Target, a DUF7344 domain-containing protein: MGALTSSQSDYELSADTILELLANRRRRYLLYALRGQDGPIELSTLAEQVAGWEHDVPPEEVAKNEYKSVYVSSVQCHVPKLADAGVVDHDEDNHTVVLADNFEQLEPYLRIVVKDEPENSTLHTALEREAGEGFFSQIRENVARLKQ

Starting minibinder, 74 residues: MSEREILEAIRDFLDNGGDEDEFYFEAYELFVRENGDDDPDNKELSAFFRRVRRLFDDEYAEFFGDDAAFFRRR

The predicted pose of the binder on its target:
């Protein structure tokens, strides 16, 4: 009795936490960028991509001030919030980020929210590529449709 | 930057329904002005922002009480 009452579920996300994490555009964009990557990626690379999407330009065309704004809020606010929730792991020494186990709890919500992101070509193209490869990988229903 | 200055900035943000990204960037610019190092990976900057985040969370909880989860940005 006492041992059970002293334990809290510290890795399962509440609905309030999920919605709070998703309420910021840069946090959503960071997750989109991480979803398309295998393994840890430098935060500088993520910030260039996020800033590129915010301004609908290729990452290499992002202005220095635009990049710095995203990098600063990412390293000092967004990545810590995501890491505290177990959604990402942040290697502060190497400045890299990787998706962690609790991302699975956010992914269904991201699939809904992505349909309402601002229409711009750089983000839309990237999201369609990922969605096609992982989101719509099931075509086994071709046979069922043909029988109709 | 003193703890009092940080708390005043946090309360201004909460009172005016501010943009979280703008708040952190403004705090960063103040840190850079006082310390002369604009490397966003500076360890002293990281320590500063760990303190800012803790103060922010504490003030947010006190400011909104039981409604703390109700849309921080509005």
């Amino acid at each position: 009795m006492g041992a059970l009452t002293s334990s809290q579920s510290d890795y399962e996300l509440s609905a309030d936490t999920i919605l709070e994490l998703l309420a910021n555009r840069r946090r959503r964009y960071l997750l989109y960028a991480l979803r398309g990557q295998d393994g840890p990626i430098e935060l500088s690379t993520l910030a260039e991509q996020v800033a590129g999407w915010e301004h609908d330009v290729p990452p290499e065309e992002v202005a220095k001030n635009e990049y710095k704004s995203v990098y600063v809020s990412s390293v000092q606010c967004h990545v810590p919030k995501l890491a505290d929730a177990g959604v990402v792991d942040h290697d502060e020494d190497n400045h890299t980020v990787v998706l962690a186990d609790n991302f699975e709890q956010l992914e269904p919500y991201l699939r809904i929210v992505v349909k309402d992101e601002p229409e711009n070509s750089t983000l839309h193209t990237a999201l369609e590529r990922e969605a096609g490869e992982g989101f719509f990988s099931q075509i086994r229903e071709n046979v069922a449709r043909l029988k109709q | 930057m003193s703890e009092r200055e940080i708390l005043e900035a946090i309360r201004d943000f909460l009172d005016n329904g501010g943009d979280e990204d703008e708040f952190y960037f403004e705090a960063y610019e103040l840190f850079v002005r006082e310390n002369g190092d604009d490397d966003p990976d500076n360890k002293e900057l990281s320590a500063f922002f760990r303190r800012v985040r803790r103060l922010f969370d504490d003030e947010y909880a006190e400011f909104f009480g039981d409604d703390a989860a109700f849309f921080r940005r509005r």

The site is mostly helical. It runs along target K64 to D84, where Y71, V72 and C77 lie among polar and charged residues, and takes in target N24, R26 and H95 as well. All structures and binding changes here are computed predictions, not measurements. Each variant is built on the running best and replaces it only if it fares better.

## Variant 1: position 49

What does F to L at binder position 49 do to predicted affinity?

Result: Reduces it. Both side chains rest against target Q76 from helix 3, but binder R53 loses its hydrogen bond to that residue's backbone. The broader aromatic ring probably supports this patch better.

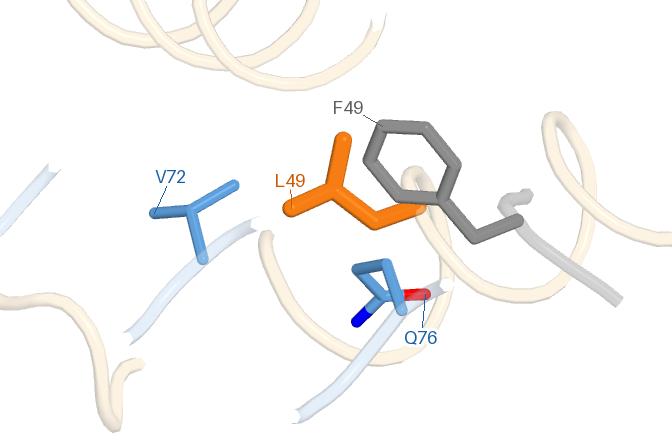
F to L at position 49 beside target V72 and Q76, with the old side chain gray, the new one orange and target residues blue. Each close-up shows one of several predicted models, with close polar atoms joined by dashes; the description keeps to bonds found in a majority of the models.

## Variant 2: position 20

Claim: E to R at binder position 20 improves on the running best. Agree or disagree?

Result: Disagree; predicted binding is far worse. The glutamate, in helix 2, forms salt bridges with target R27 and K81. Arginine yields no reliable pose, plausibly because those positive charges repel it.

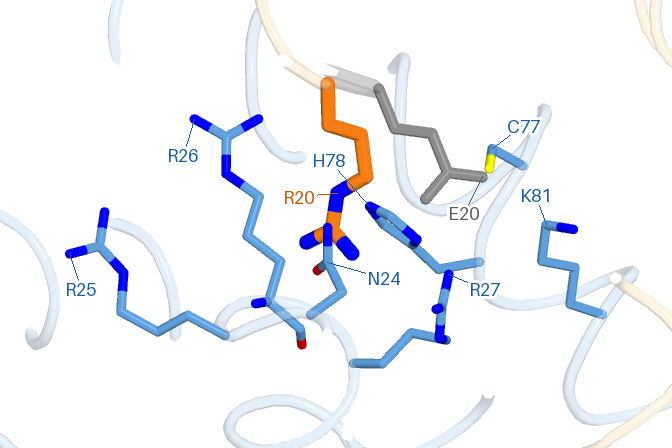
E to R at position 20, laid onto the earlier pose, near target R27, C77 and K81.

## Variant 3: position 50

Is predicted binding tighter, looser or the same with R to F at binder position 50?

Result: Looser. The helix 3 arginine grazes target E92, while phenylalanine finds no lasting partner, and binder E20 leaves target C77. A weak charge attraction may be lost.

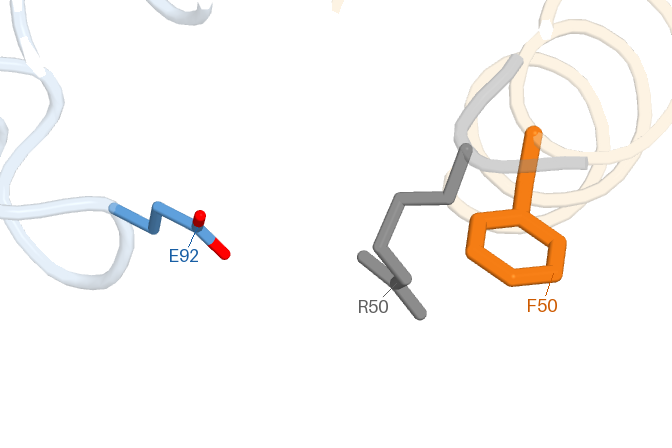
R to F at position 50, with target E92.

## Variant 4: position 45

Should you expect L to I at binder position 45 to boost binding?

Result: No, expect about the same, so leucine stays. Its faint helix 3 contact with target Q76 disappears, and the pose shifts, costing contacts with target K68 and Y71. Those losses leave the even outcome unexplained.

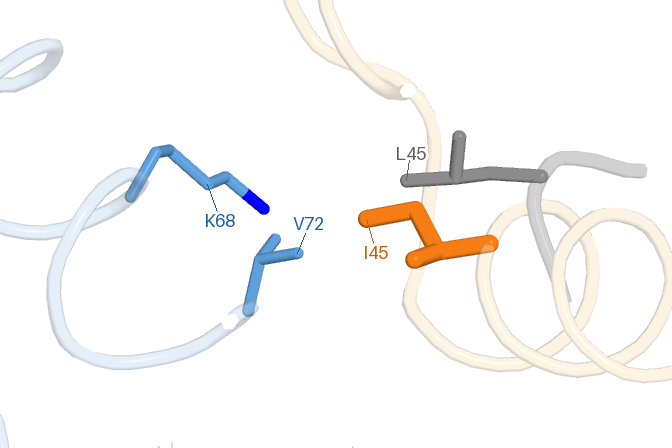
L to I at position 45 near target K68 and V72, with the old binder laid onto the new pose.

## Variant 5: position 72

How does R to P at binder position 72 affect predicted affinity?

Result: Raises it, making this the running best. Neither loop residue holds a steady target contact. Elsewhere, binder S46 gains a hydrogen bond to target Q76, while binder E20 leaves target C77. Proline may help indirectly by stiffening the loop.

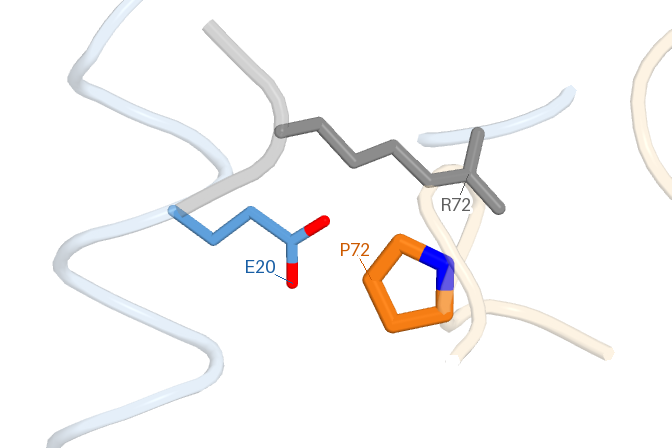
R to P at position 72 with target E20, the old binder laid onto the new pose.

## Variant 6: positions 27, 42 and 70

Claim: the binder improves with A to M at position 27, N to D at position 42 and F to W at position 70. Agree or disagree?

Result: Agree, it is predicted to bind better, and all three mutations carry forward. None of the old residues has a steady target contact, nor does M27. Binder D42, in helix 3, hydrogen-bonds to target Y71 and H95, taking over Y71 from binder D41. In the loop, W70 brushes target C77 and K81, and binder A69 gains a backbone hydrogen bond to K81. No single mutation can take the credit.

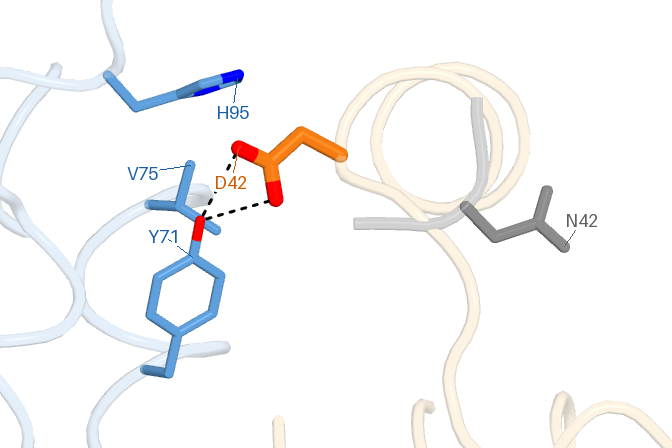
N to D at position 42 with target Y71, V75 and H95, the old binder laid onto the new pose.

## Variant 7: position 25

What is your verdict on F to Q at binder position 25: tighter, looser or the same?

Result: Much looser, the model predicts. The helix 2 ring lies against target K68 and S69, whereas glutamine offers a hydrogen bond to S69. That seems a poor trade for covering the lysine's nonpolar stem.

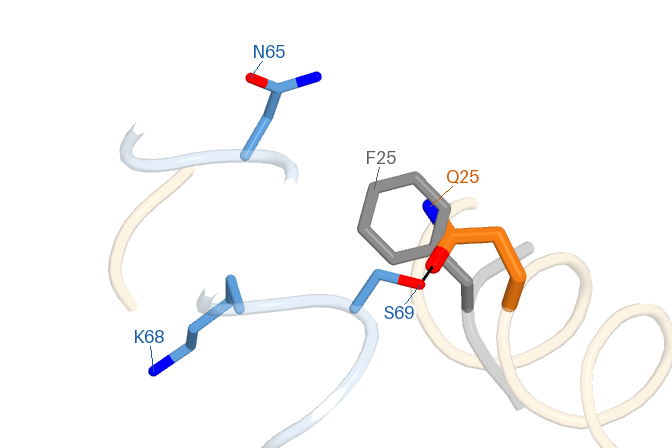
F to Q at position 25, with target N65, K68 and S69.

## Variant 8: positions 20, 21 and 25

Should you expect a boost from E to A at position 20, D to G at position 21 and F to L at position 25 of the binder?

Result: No, expect a steep decline, with no dependable pose. Helix 2 gives up both acids and a ring, including D21's hydrogen bonds to target N24, S73 and H78 and its salt bridge to target R26. The blame cannot be divided.

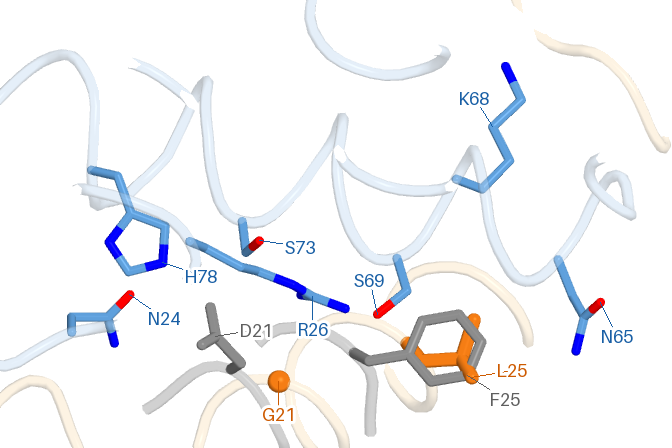
D to G at position 21 and F to L at position 25, with target N24, R26, K68, S69, S73 and H78.

## Variant 9: position 71

What happens to predicted affinity with F to T at binder position 71?

Result: It falls. The loop phenylalanine only skims target K81, and threonine has no stable contact. Binder A69's hydrogen bond to K81 and binder E20's salt bridge to target R27 also go, suggesting that the ring helps position other residues.

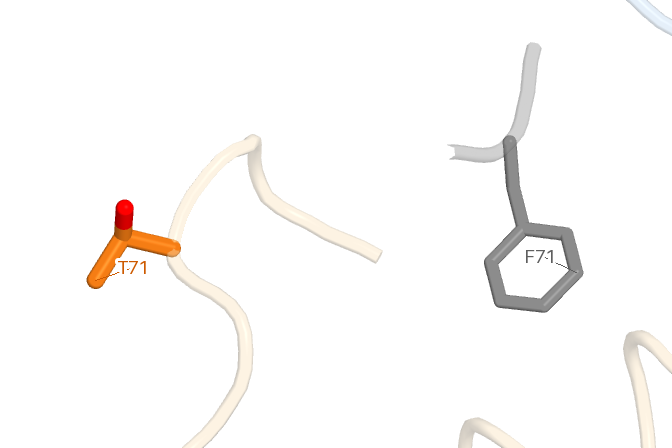
F to T at position 71, the old binder laid onto the new pose, with no target residue close enough to draw.

## Variant 10: position 42

Claim: D to A at binder position 42 beats the running best. Agree or disagree?

Result: Disagree; it is predicted to bind far worse. Alanine cannot make the aspartate's hydrogen bonds to target Y71 and H95. The pose shifts, and binder S46 releases target Q76. The aspartate appears to anchor helix 3.

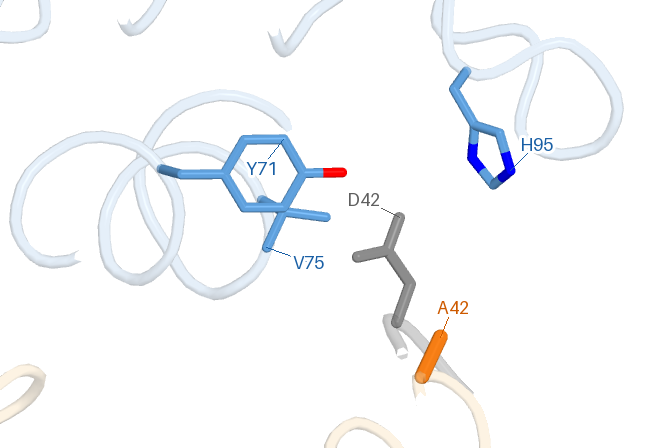
D to A at position 42, with target Y71, V75 and H95.

## Variant 11: position 45

Does L to Q at binder position 45 make predicted binding tighter, looser or the same?

Result: Much looser. Both residues lightly touch target V72 and Q76, but binder S46 and A69 lose their hydrogen bonds to the target. Since isoleucine is tolerated, this position probably needs nonpolar character to seat helix 3.

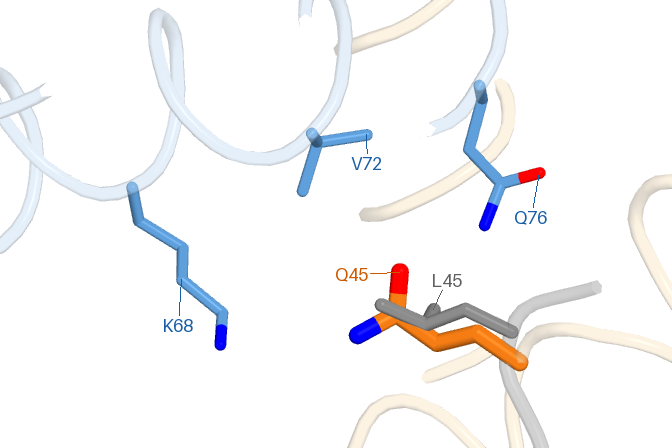
L to Q at position 45, with target K68, V72 and Q76.

## Variant 12: positions 45, 49 and 71

Would you expect stronger binding from L to F at position 45, F to L at position 49 and F to Q at position 71 of the binder?

Result: No, expect a decline. Binder F45 sits more firmly against target V72 and Q76, but L49 loses V72 and Q71 loses target K81. Removing either ring alone also hurts, so any benefit from F45 could be masked.

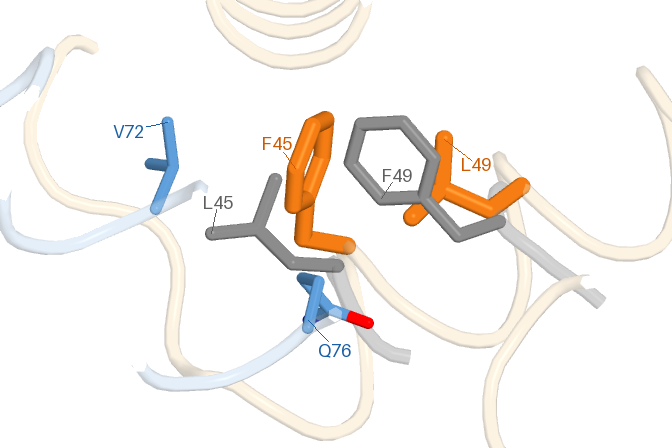
L to F at position 45 and F to L at position 49, with target V72 and Q76.

## Variant 13: position 73

What does R to F at binder position 73 do to modelled affinity?

Result: Reduces it. The loop trades a glancing contact with acidic target D84 for one with target Q76, and loses contacts with target P80 and K81. Arginine's charge may help orient it.

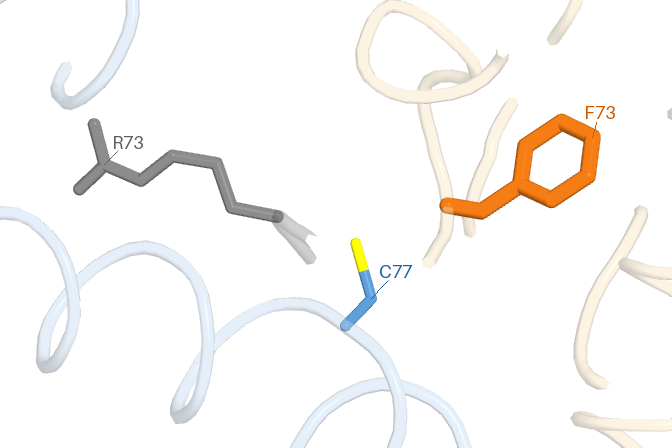
R to F at position 73 with target C77, the old binder laid onto the new pose.

## Variant 14: position 13

Claim: F to Y at binder position 13 makes a better binder. Agree or disagree?

Result: Disagree; predicted binding is worse. Neither helix 1 residue steadily touches the target, though contacts with target H78 and P80 vanish elsewhere. The added hydroxyl might disturb the binder's own packing, but the contacts cannot settle this.

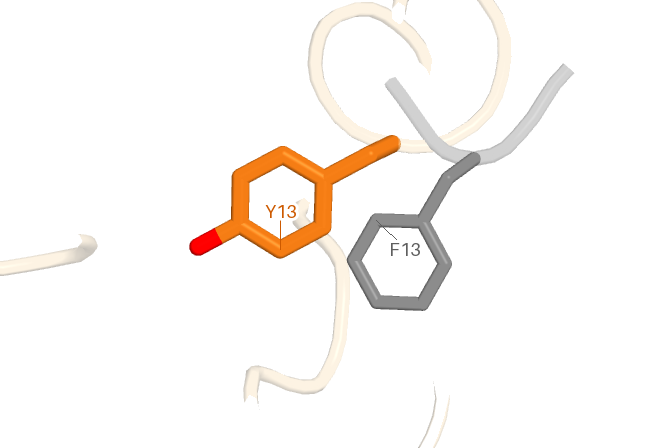
F to Y at position 13, the old binder laid onto the new pose, with no target residue near enough to draw.

## Variant 15: position 21

Give a verdict on D to E at binder position 21: tighter, looser or the same?

Result: Predicted binding is much looser. Glutamate keeps the bonds to target N24, R26 and H78 but misses target S73, and binder E20 loses its salt bridge to target R27. One extra carbon seems too much for this polar cluster.

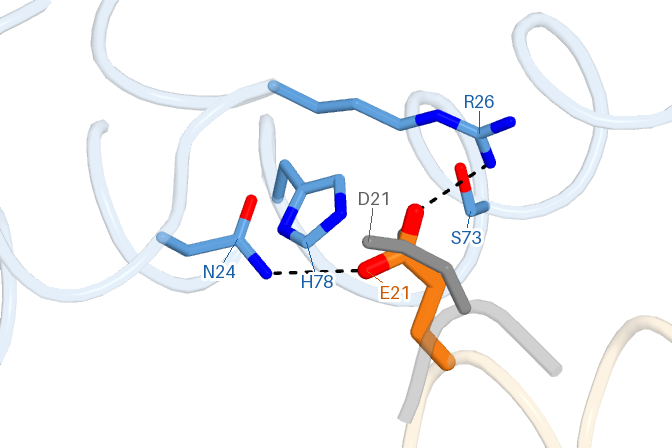
D to E at position 21, with target N24, R26, S73 and H78.

## Variant 16: position 20

Should you expect E to I at binder position 20 to boost binding?

Result: Yes, a boost is predicted, and the mutation is kept. Isoleucine gives up the salt bridges to target R27 and K81 and only brushes target N24, C77 and H78. Meanwhile, binder D42 gains contacts with target V75 and Q76, and binder P72 meets target K81. An uncharged residue may let the binder settle better, without the repulsion arginine would face.

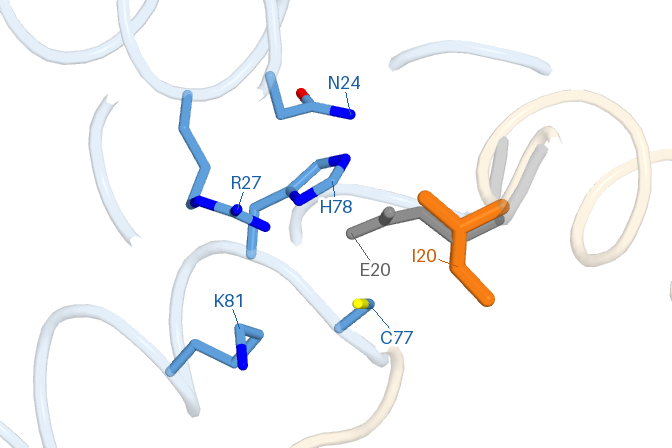
E to I at position 20, with target N24, R27, C77, H78 and K81.

## What this target wants

The best design overall is variant 16: MSEREILEAIRDFLDNGGDIDEFYFEMYELFVRENGDDDPDDKELSAFFRRVRRLFDDEYAEFFGDDAAWFPRR

It carries I20, M27, D42, W70 and P72, has a confidently modelled interface, and is predicted to bind far better than the start.

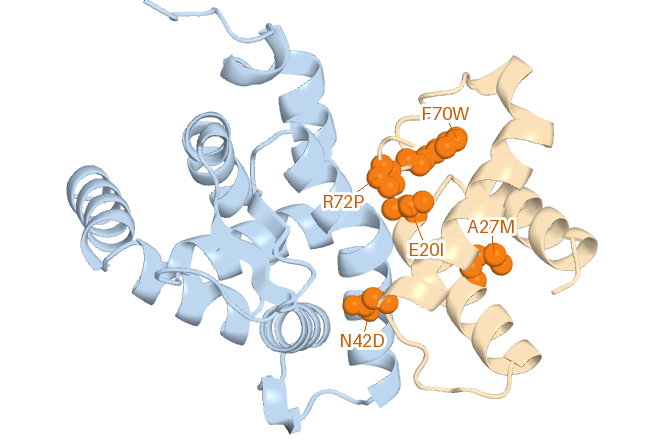
The final complex, target pale blue and binder pale orange, with side chains that differ from the start as orange spheres.

The predictions favor two aspartates on the binder: D21 among target N24, R26, S73 and H78, and D42 against target Y71. Between them, they favor aromatic rings, with binder F25 on target K68 and S69 and binder F49 on target V72 and Q76. Binder Y24 and Y28 line the same helix, and binder D38 and D39 pair with target K64 and K68, though none of these four is varied.

Around that core, the favored binder residues are isoleucine at 20, leucine or isoleucine at 45, phenylalanine at 13 and 71, proline at 72, and arginine at 50 and 73. The predictions argue against a positive charge at 20, a longer acid at 21, alanine at 42, and glutamine at 25 or 45.